The target is a DUF5063 domain-containing protein from Bacteroidota.

Target sequence: MNLYTKNIVEFVTVGVEYCAFMEHSDEKQSQVFIEVMQKLLPLLYMKTAMLEKPIPVGDDDIQVFVTESDYEAIKQSVSRLVAANDAYYDGESAASISENLTDIYQDIKNFTLNYKEGNQAVSNDALYSCIENFETYWGKQLLNALKHIHEIRYNPQNDENDDNNISIDNY

Starting binder sequence: MTREEARRALREFVERSEGMDSEDFYYEAAQIIVEFAEVEDYQDFIALYAAEIAKNPYGISREKLLELIKAFLRRR

In silico complex, binder last:
């Protein structure tokens, strides 16, 4: 019911910023992407965790705004930025930063667009759905991705930091 | 929406905010965030607001939010 609280507006703000950052990832350097995501992901997690889940109204269609084409474009851009660091083992299975972050993007973007475009009932149910997905799905994926981003940031054994050394190789 | 229309809407929001109850205030704030996200100048405001949220773990006051908007409006 109460869709217009400080906590919800701050969640929406962080969500919009996360999505904008993902959408402009093709304009970023890899190190900038890692450093910003190291901070954005904990912030998004915290603001989502602070939300109270509304009681769903139940009847209205929540629209799917993020198409498969949109998803793949975002994922490909992130995959290119993180390059060899994209694949990792999350403790249970093979995982991908680009897939984790784009799954989060898809849910957050669908939420913010339903919140913008929908009536109060649609906005309420979109928020409910987003929090449900956080609780059951992407909250854990966020933490897995953040752990791997921490390793990239503080254990620089891969070649991304050696792009300048590749320049030394130019003949 | 043009840059000038968005700036006028923000000025009008700041003026009206003095008389708003909390729900009306945050309703209009939310509309600004989602409606203006694609207006170029206001992507910078969204980033500034998110950065301020990061500094204040339990949220920023509505007075601080208004200060951010006013500071943004002083930019050219």

All structures and outcomes below were computed rather than measured, and remain unverified predictions.

## Trial 1: P57L

Under P57L, the binder's predicted affinity moved sharply downward. In a binder loop, P57 had rested against target M46, whereas leucine only grazed M46, K47 and M50. Proline's rigid ring may have held the loop in a shape suited to this surface.

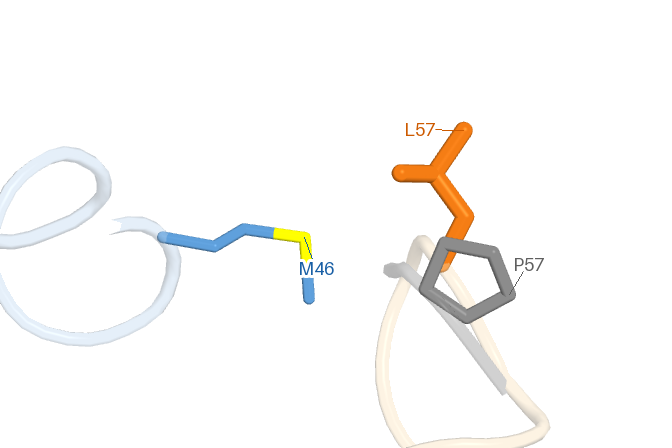
P57L beside target M46, with the old side chain gray, the new one orange and target residues blue. Only one of the repeated predictions is pictured each time, with dashes for its possible hydrogen bonds; only those that persist from model to model count as bonds in the text.

## Trial 2: V34A

In the model, V34A seemed to leave affinity lower. V34, on binder helix 2, had lain against target Y115 and K116, but alanine kept only K116. A new salt bridge from binder E38 to target K109 apparently did not make up for the lost hydrophobic contact.

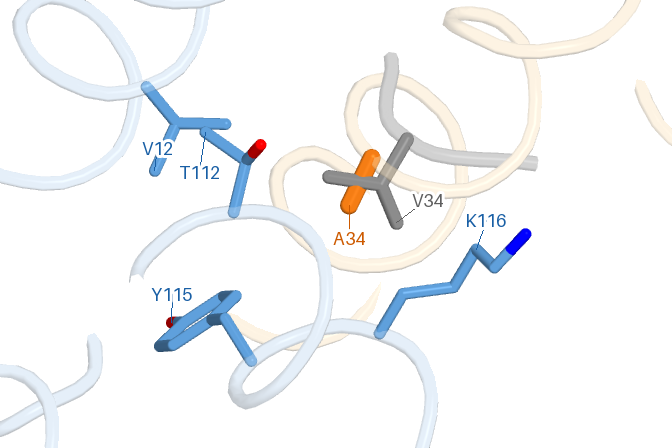
V34A with target V12, T112, Y115 and K116.

## Trial 3: V34A+I53V+I60L

Should the binder carry V34A+I53V+I60L, its affinity was predicted to fall. A34 again missed target Y115. On binder helix 3, the shorter V53 kept target E10 and K47 but lost T13 and V14. In the loop, L60 retained a backbone hydrogen bond to target E10 but not K6. V34A had been unfavorable alone, so the cost of the other two was unclear.

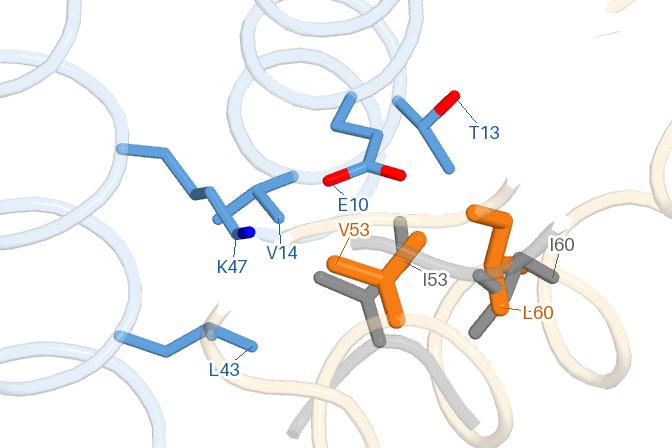
I53V and I60L with target E10, T13, V14, L43 and K47.

## Trial 4: Y26W

Under Y26W, computed affinity hardly moved, and the substitution was not kept. On binder helix 2, tryptophan covered target T5, K6 and V9 as tyrosine had, though it lost Y4. Either aromatic ring appeared to suit this patch.

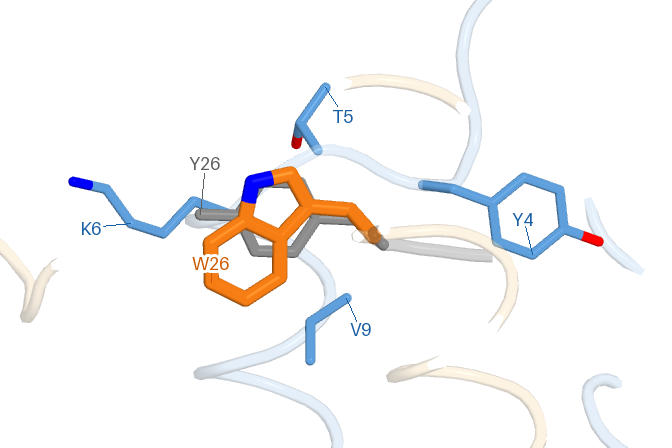
Y26W with target Y4, T5, K6 and V9.

## Trial 5: E23D

E23D appeared to leave predicted affinity higher, and this became the best design so far. On binder helix 2, glutamate had leaned on target Y4. Aspartate instead hydrogen-bonded to target N2, while binder A30 picked up Y4. The shorter side chain probably placed its carboxylate better for a polar contact.

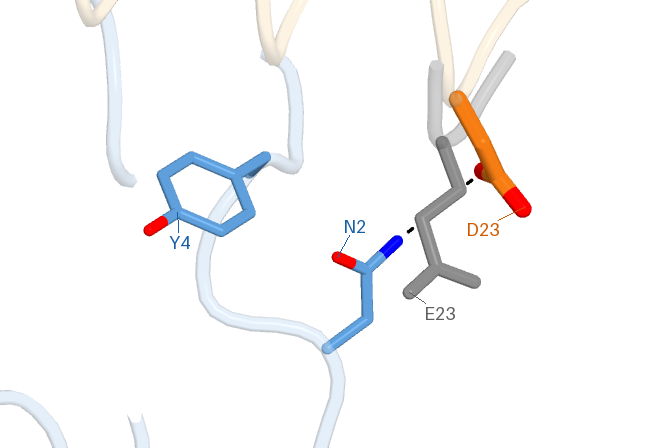
Binder E23D with target N2 and Y4.

## Trial 6: E35W+I53N+I60E

With E35W+I53N+I60E added to the E23D design, affinity was expected to fall steeply. W35, on binder helix 2, settled against target K116, which glutamate had only brushed. N53 traded isoleucine's broad packing for a hydrogen bond to target E10, and E60 touched target K6 but lost the backbone hydrogen bonds. The binder shifted position, and no single substitution could be blamed.

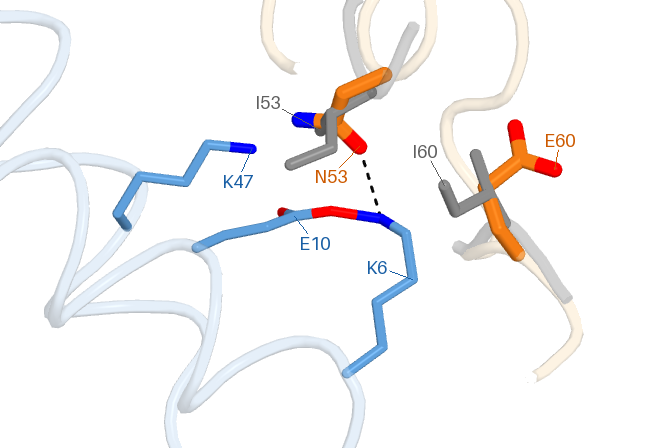
I53N and I60E with target K6, E10 and K47, the old binder overlaid on the new pose.

## Trial 7: I46L+A54M+G59V

Under I46L+A54M+G59V, modelled affinity dropped a long way. On binder helix 3, L46 loosened isoleucine's hold on target V16 and E17, and M54 lost alanine's contact with target L43. V59, in the loop, only skimmed target K6. Larger or differently branched side chains may have fitted poorly, but their effects were not separated.

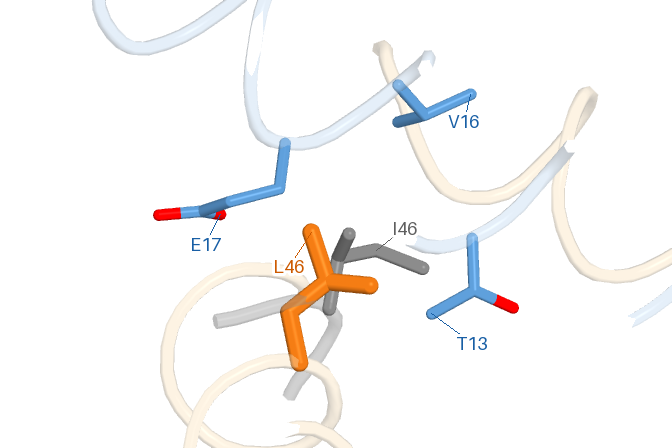
I46L with target T13, V16 and E17.

## Trial 8: Y26H+E38D+I53H

It seemed from the model that Y26H+E38D+I53H left affinity lower. Binder H26 kept tyrosine's contacts and hydrogen-bonded to the backbone of target Y4. In a binder loop, D38 grazed target K116 instead of K109. Binder H53 hydrogen-bonded to target E10 and K47 but gave up T13 and V14. The added polar contacts perhaps did not repay the lost packing.

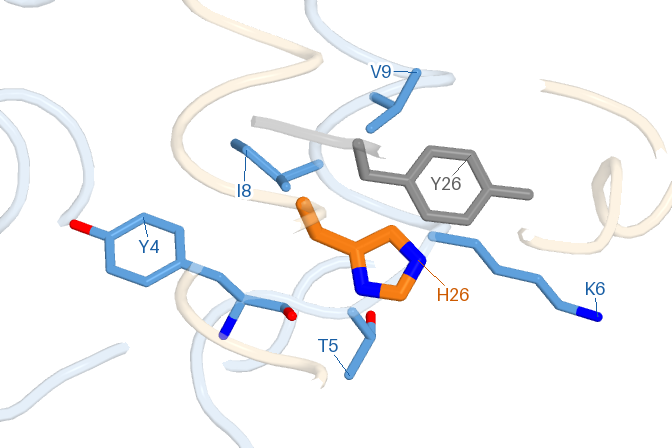
Y26H with target Y4, T5, K6, I8 and V9.

## Trial 9: Q43L+I46M+A50G

Should the binder carry Q43L+I46M+A50G, all on helix 3, a large fall in affinity was predicted. Binder L43, previously a marginal contact, reached target V16, but M46 and G50 both lost their packing against target E17. The binder moved, breaking the bond from its D23 to target N2. The new hydrophobic contacts may have come at the expense of the overall fit.

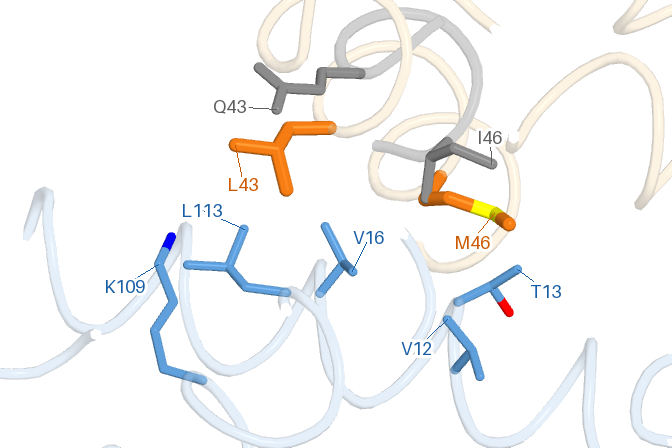
Binder I46M and Q43L with target V12, T13, V16, K109 and L113, the old binder overlaid on the new pose.

## Trial 10: F13L

Under F13L, predicted affinity moved far downward. Neither residue at this position on binder helix 1 touched the target steadily, yet binder Y26 and A30 both lost target Y4. Direct contacts did not explain the result. Phenylalanine may have supported the binder's own fold.

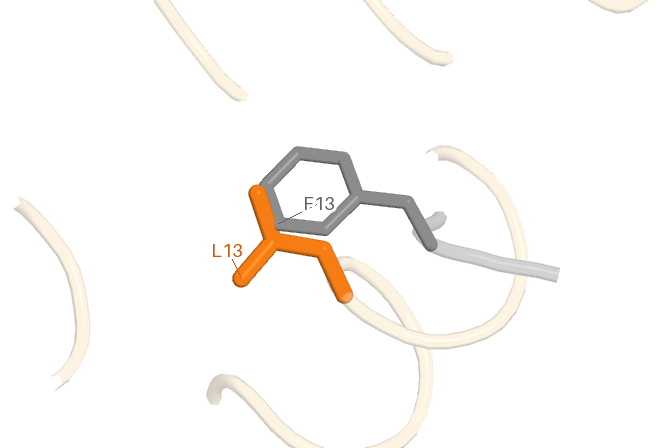
F13L, with no target residue near enough to be drawn.

## Trial 11: A50V+G59A+S61N

A50V+G59A+S61N appeared to leave computed affinity lower. Binder V50 added target T13 to its E17 contact. In the loop, A59 pressed on target K6 and E10, which glycine had only brushed, while N61 stayed as peripheral as serine. Binder D23 lost its bond to target N2 and A54 lost target L43, suggesting that the added bulk disturbed the fit elsewhere.

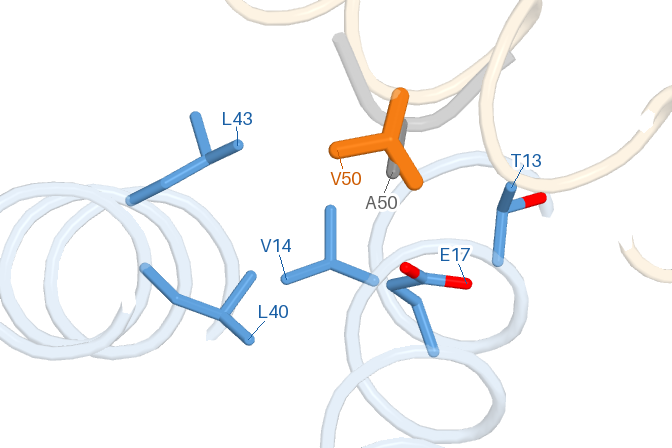
A50V with target T13, V14, E17, L40 and L43.

## Trial 12: I33V+A47N+P57M

With I33V+A47N+P57M, affinity was expected to fall sharply. On binder helix 2, V33 kept target T13 but exchanged V16 for V12. On helix 3, N47 lost alanine's faint contact with target E17. Binder M57 lost proline's packing on target M46 and its backbone hydrogen bond to K47. The result echoed P57L, although the other substitutions may have contributed.

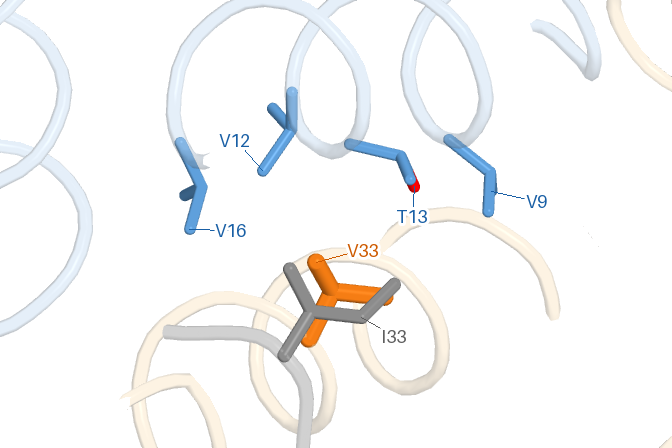
I33V with target V9, V12, T13 and V16.

## Trial 13: A50G

Under A50G, modelled affinity moved downward. The methyl group of binder A50 had rested on target E17, whereas glycine made only glancing contacts. Removing the side chain probably left a gap, and may also have made helix 3 less stable.

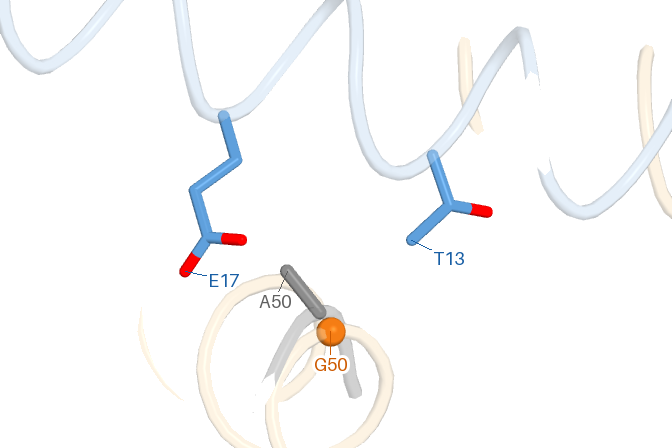
A50G with target T13 and E17.

## Trial 14: G59V

G59V seemed to leave predicted affinity much lower. Valine lay more closely against target K6 and E10 than glycine had, but neighboring binder I60 lost its backbone hydrogen bond to K6, and Y26 and A30 lost target Y4. The loop probably needed glycine's small size or backbone freedom, which also fitted trials 7 and 11.

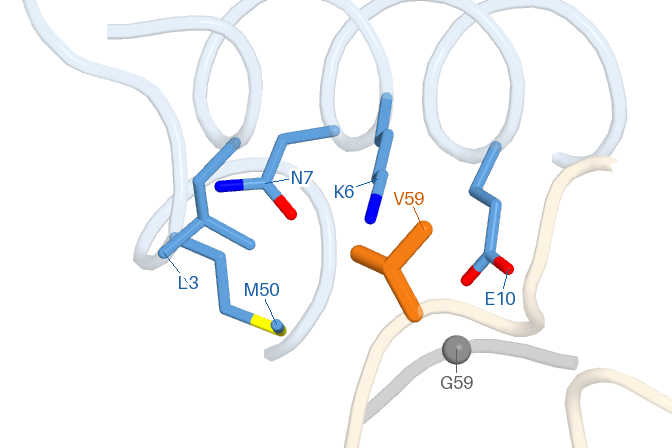
G59V with target L3, K6, N7, E10 and M50.

## Trial 15: Q31M

Should the binder carry Q31M, its affinity was predicted to hold roughly steady, and the substitution was not kept. On binder helix 2, glutamine had grazed target Y4, and methionine grazed Y4 and Y115. Neither packed closely enough for the added hydrophobicity to seem useful.

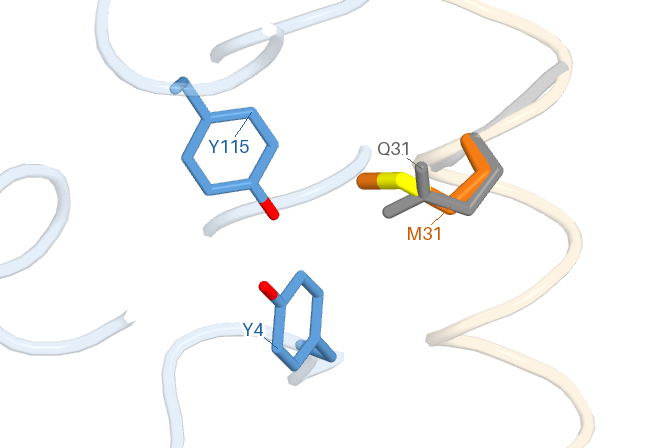
Q31M with target Y4 and Y115.

## Trial 16: A50L+A54Q+I60V

Under A50L+A54Q+I60V, computed affinity stayed about level, and the E23D design remained the best so far. Binder L50 and Q54 preserved the alanines' contacts with target E17 and L43, respectively. Binder V60 kept the backbone hydrogen bond to target E10 but lost that to K6. These positions evidently tolerated some changes in size, at least together.

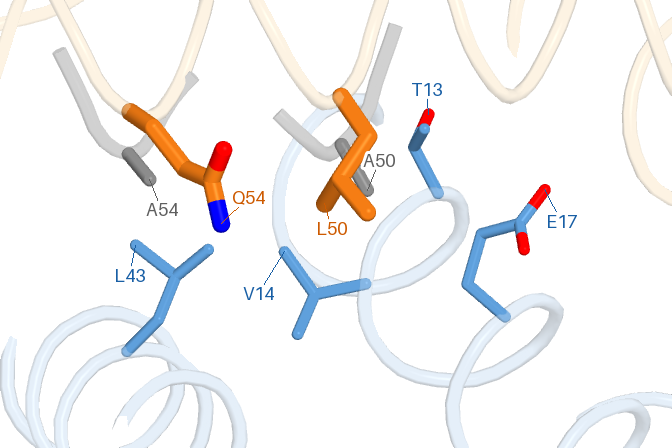
A50L and A54Q with target T13, V14, E17 and L43.

## Trial 17: D24E+A30G+Y42M

D24E+A30G+Y42M appeared to leave predicted affinity higher, and all three were carried into the new best design so far. Binder positions 24, on helix 2, and 42, on helix 3, had no steady target contact before or after. Binder G30 only brushed target V9 and Y115, whereas alanine had packed against Y4 and Y115. The contacts did not explain the gain, and no substitution could be credited alone.

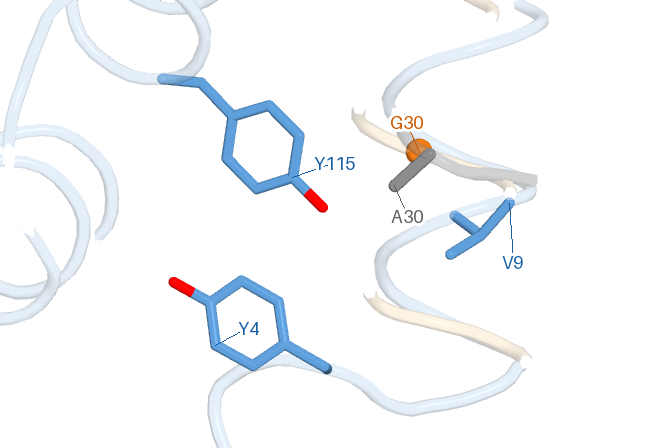
A30G with target Y4, V9 and Y115.

## Trial 18: A37L+A47E+I53Y

With A37L+A47E+I53Y, affinity was expected to fall steeply, and the model could not place the binder reliably. Previously, binder A37 had sat near target V16, A47 near E17, and I53 against E10, T13, V14 and K47. Crowding by the larger side chains, or repulsion between binder E47 and target E17, was possible but could not be checked.

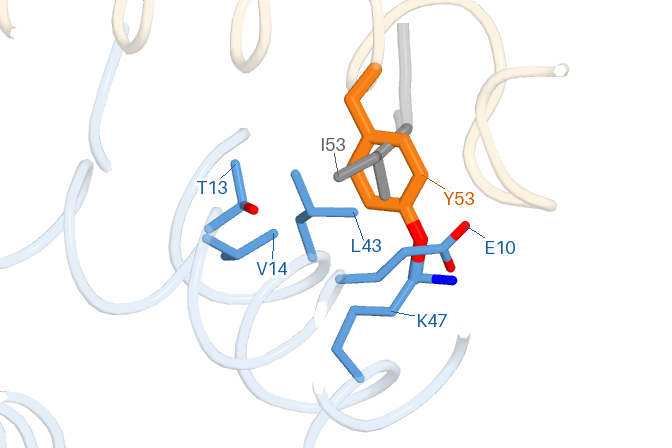
I53Y with target E10, T13, V14, L43 and K47.

## Final design

The best design overall carried E23D+D24E+A30G+Y42M. Its predicted affinity was far above that of the starting binder, and its interface was modelled with confidence.

Final binder sequence: MTREEARRALREFVERSEGMDSDEFYYEAGQIIVEFAEVEDMQDFIALYAAEIAKNPYGISREKLLELIKAFLRRR

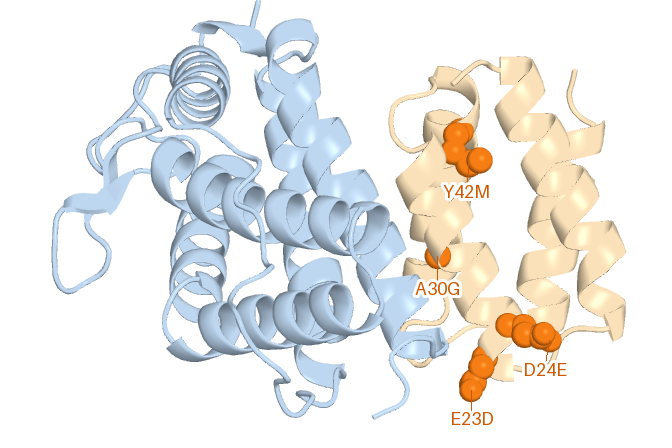
The whole final complex, with the target pale blue, the binder pale orange and the side chains that differ from the start as orange spheres.

## What the target favored

On binder helix 2, the predictions favored aspartate at 23 to hydrogen-bond with target N2, a large aromatic residue at 26 over target T5, K6 and V9, and valine rather than alanine at 34 against target Y115 and K116. Binder Y27 and I33 supplied further packing, on target Y4 and on T13 and V16, respectively.

On helix 3, binder I46, Y49 and I53 covered the target helix from E10 to E17. Every design that replaced I53 fared worse, though always with other substitutions present. Binder position 50 favored having a side chain against target E17, and tolerated leucine in one combination. In the following loop, the predictions favored proline at 57 against target M46, glycine at 59, and a backbone at 60 placed to hydrogen-bond with target E10.

The predictions argued against adding bulk at binder position 59, replacing P57, or shrinking F13 despite its lack of steady target contact. Designs that traded hydrophobic packing at 53 for hydrogen bonds also fared poorly, and extra contacts were no reliable sign of higher predicted affinity.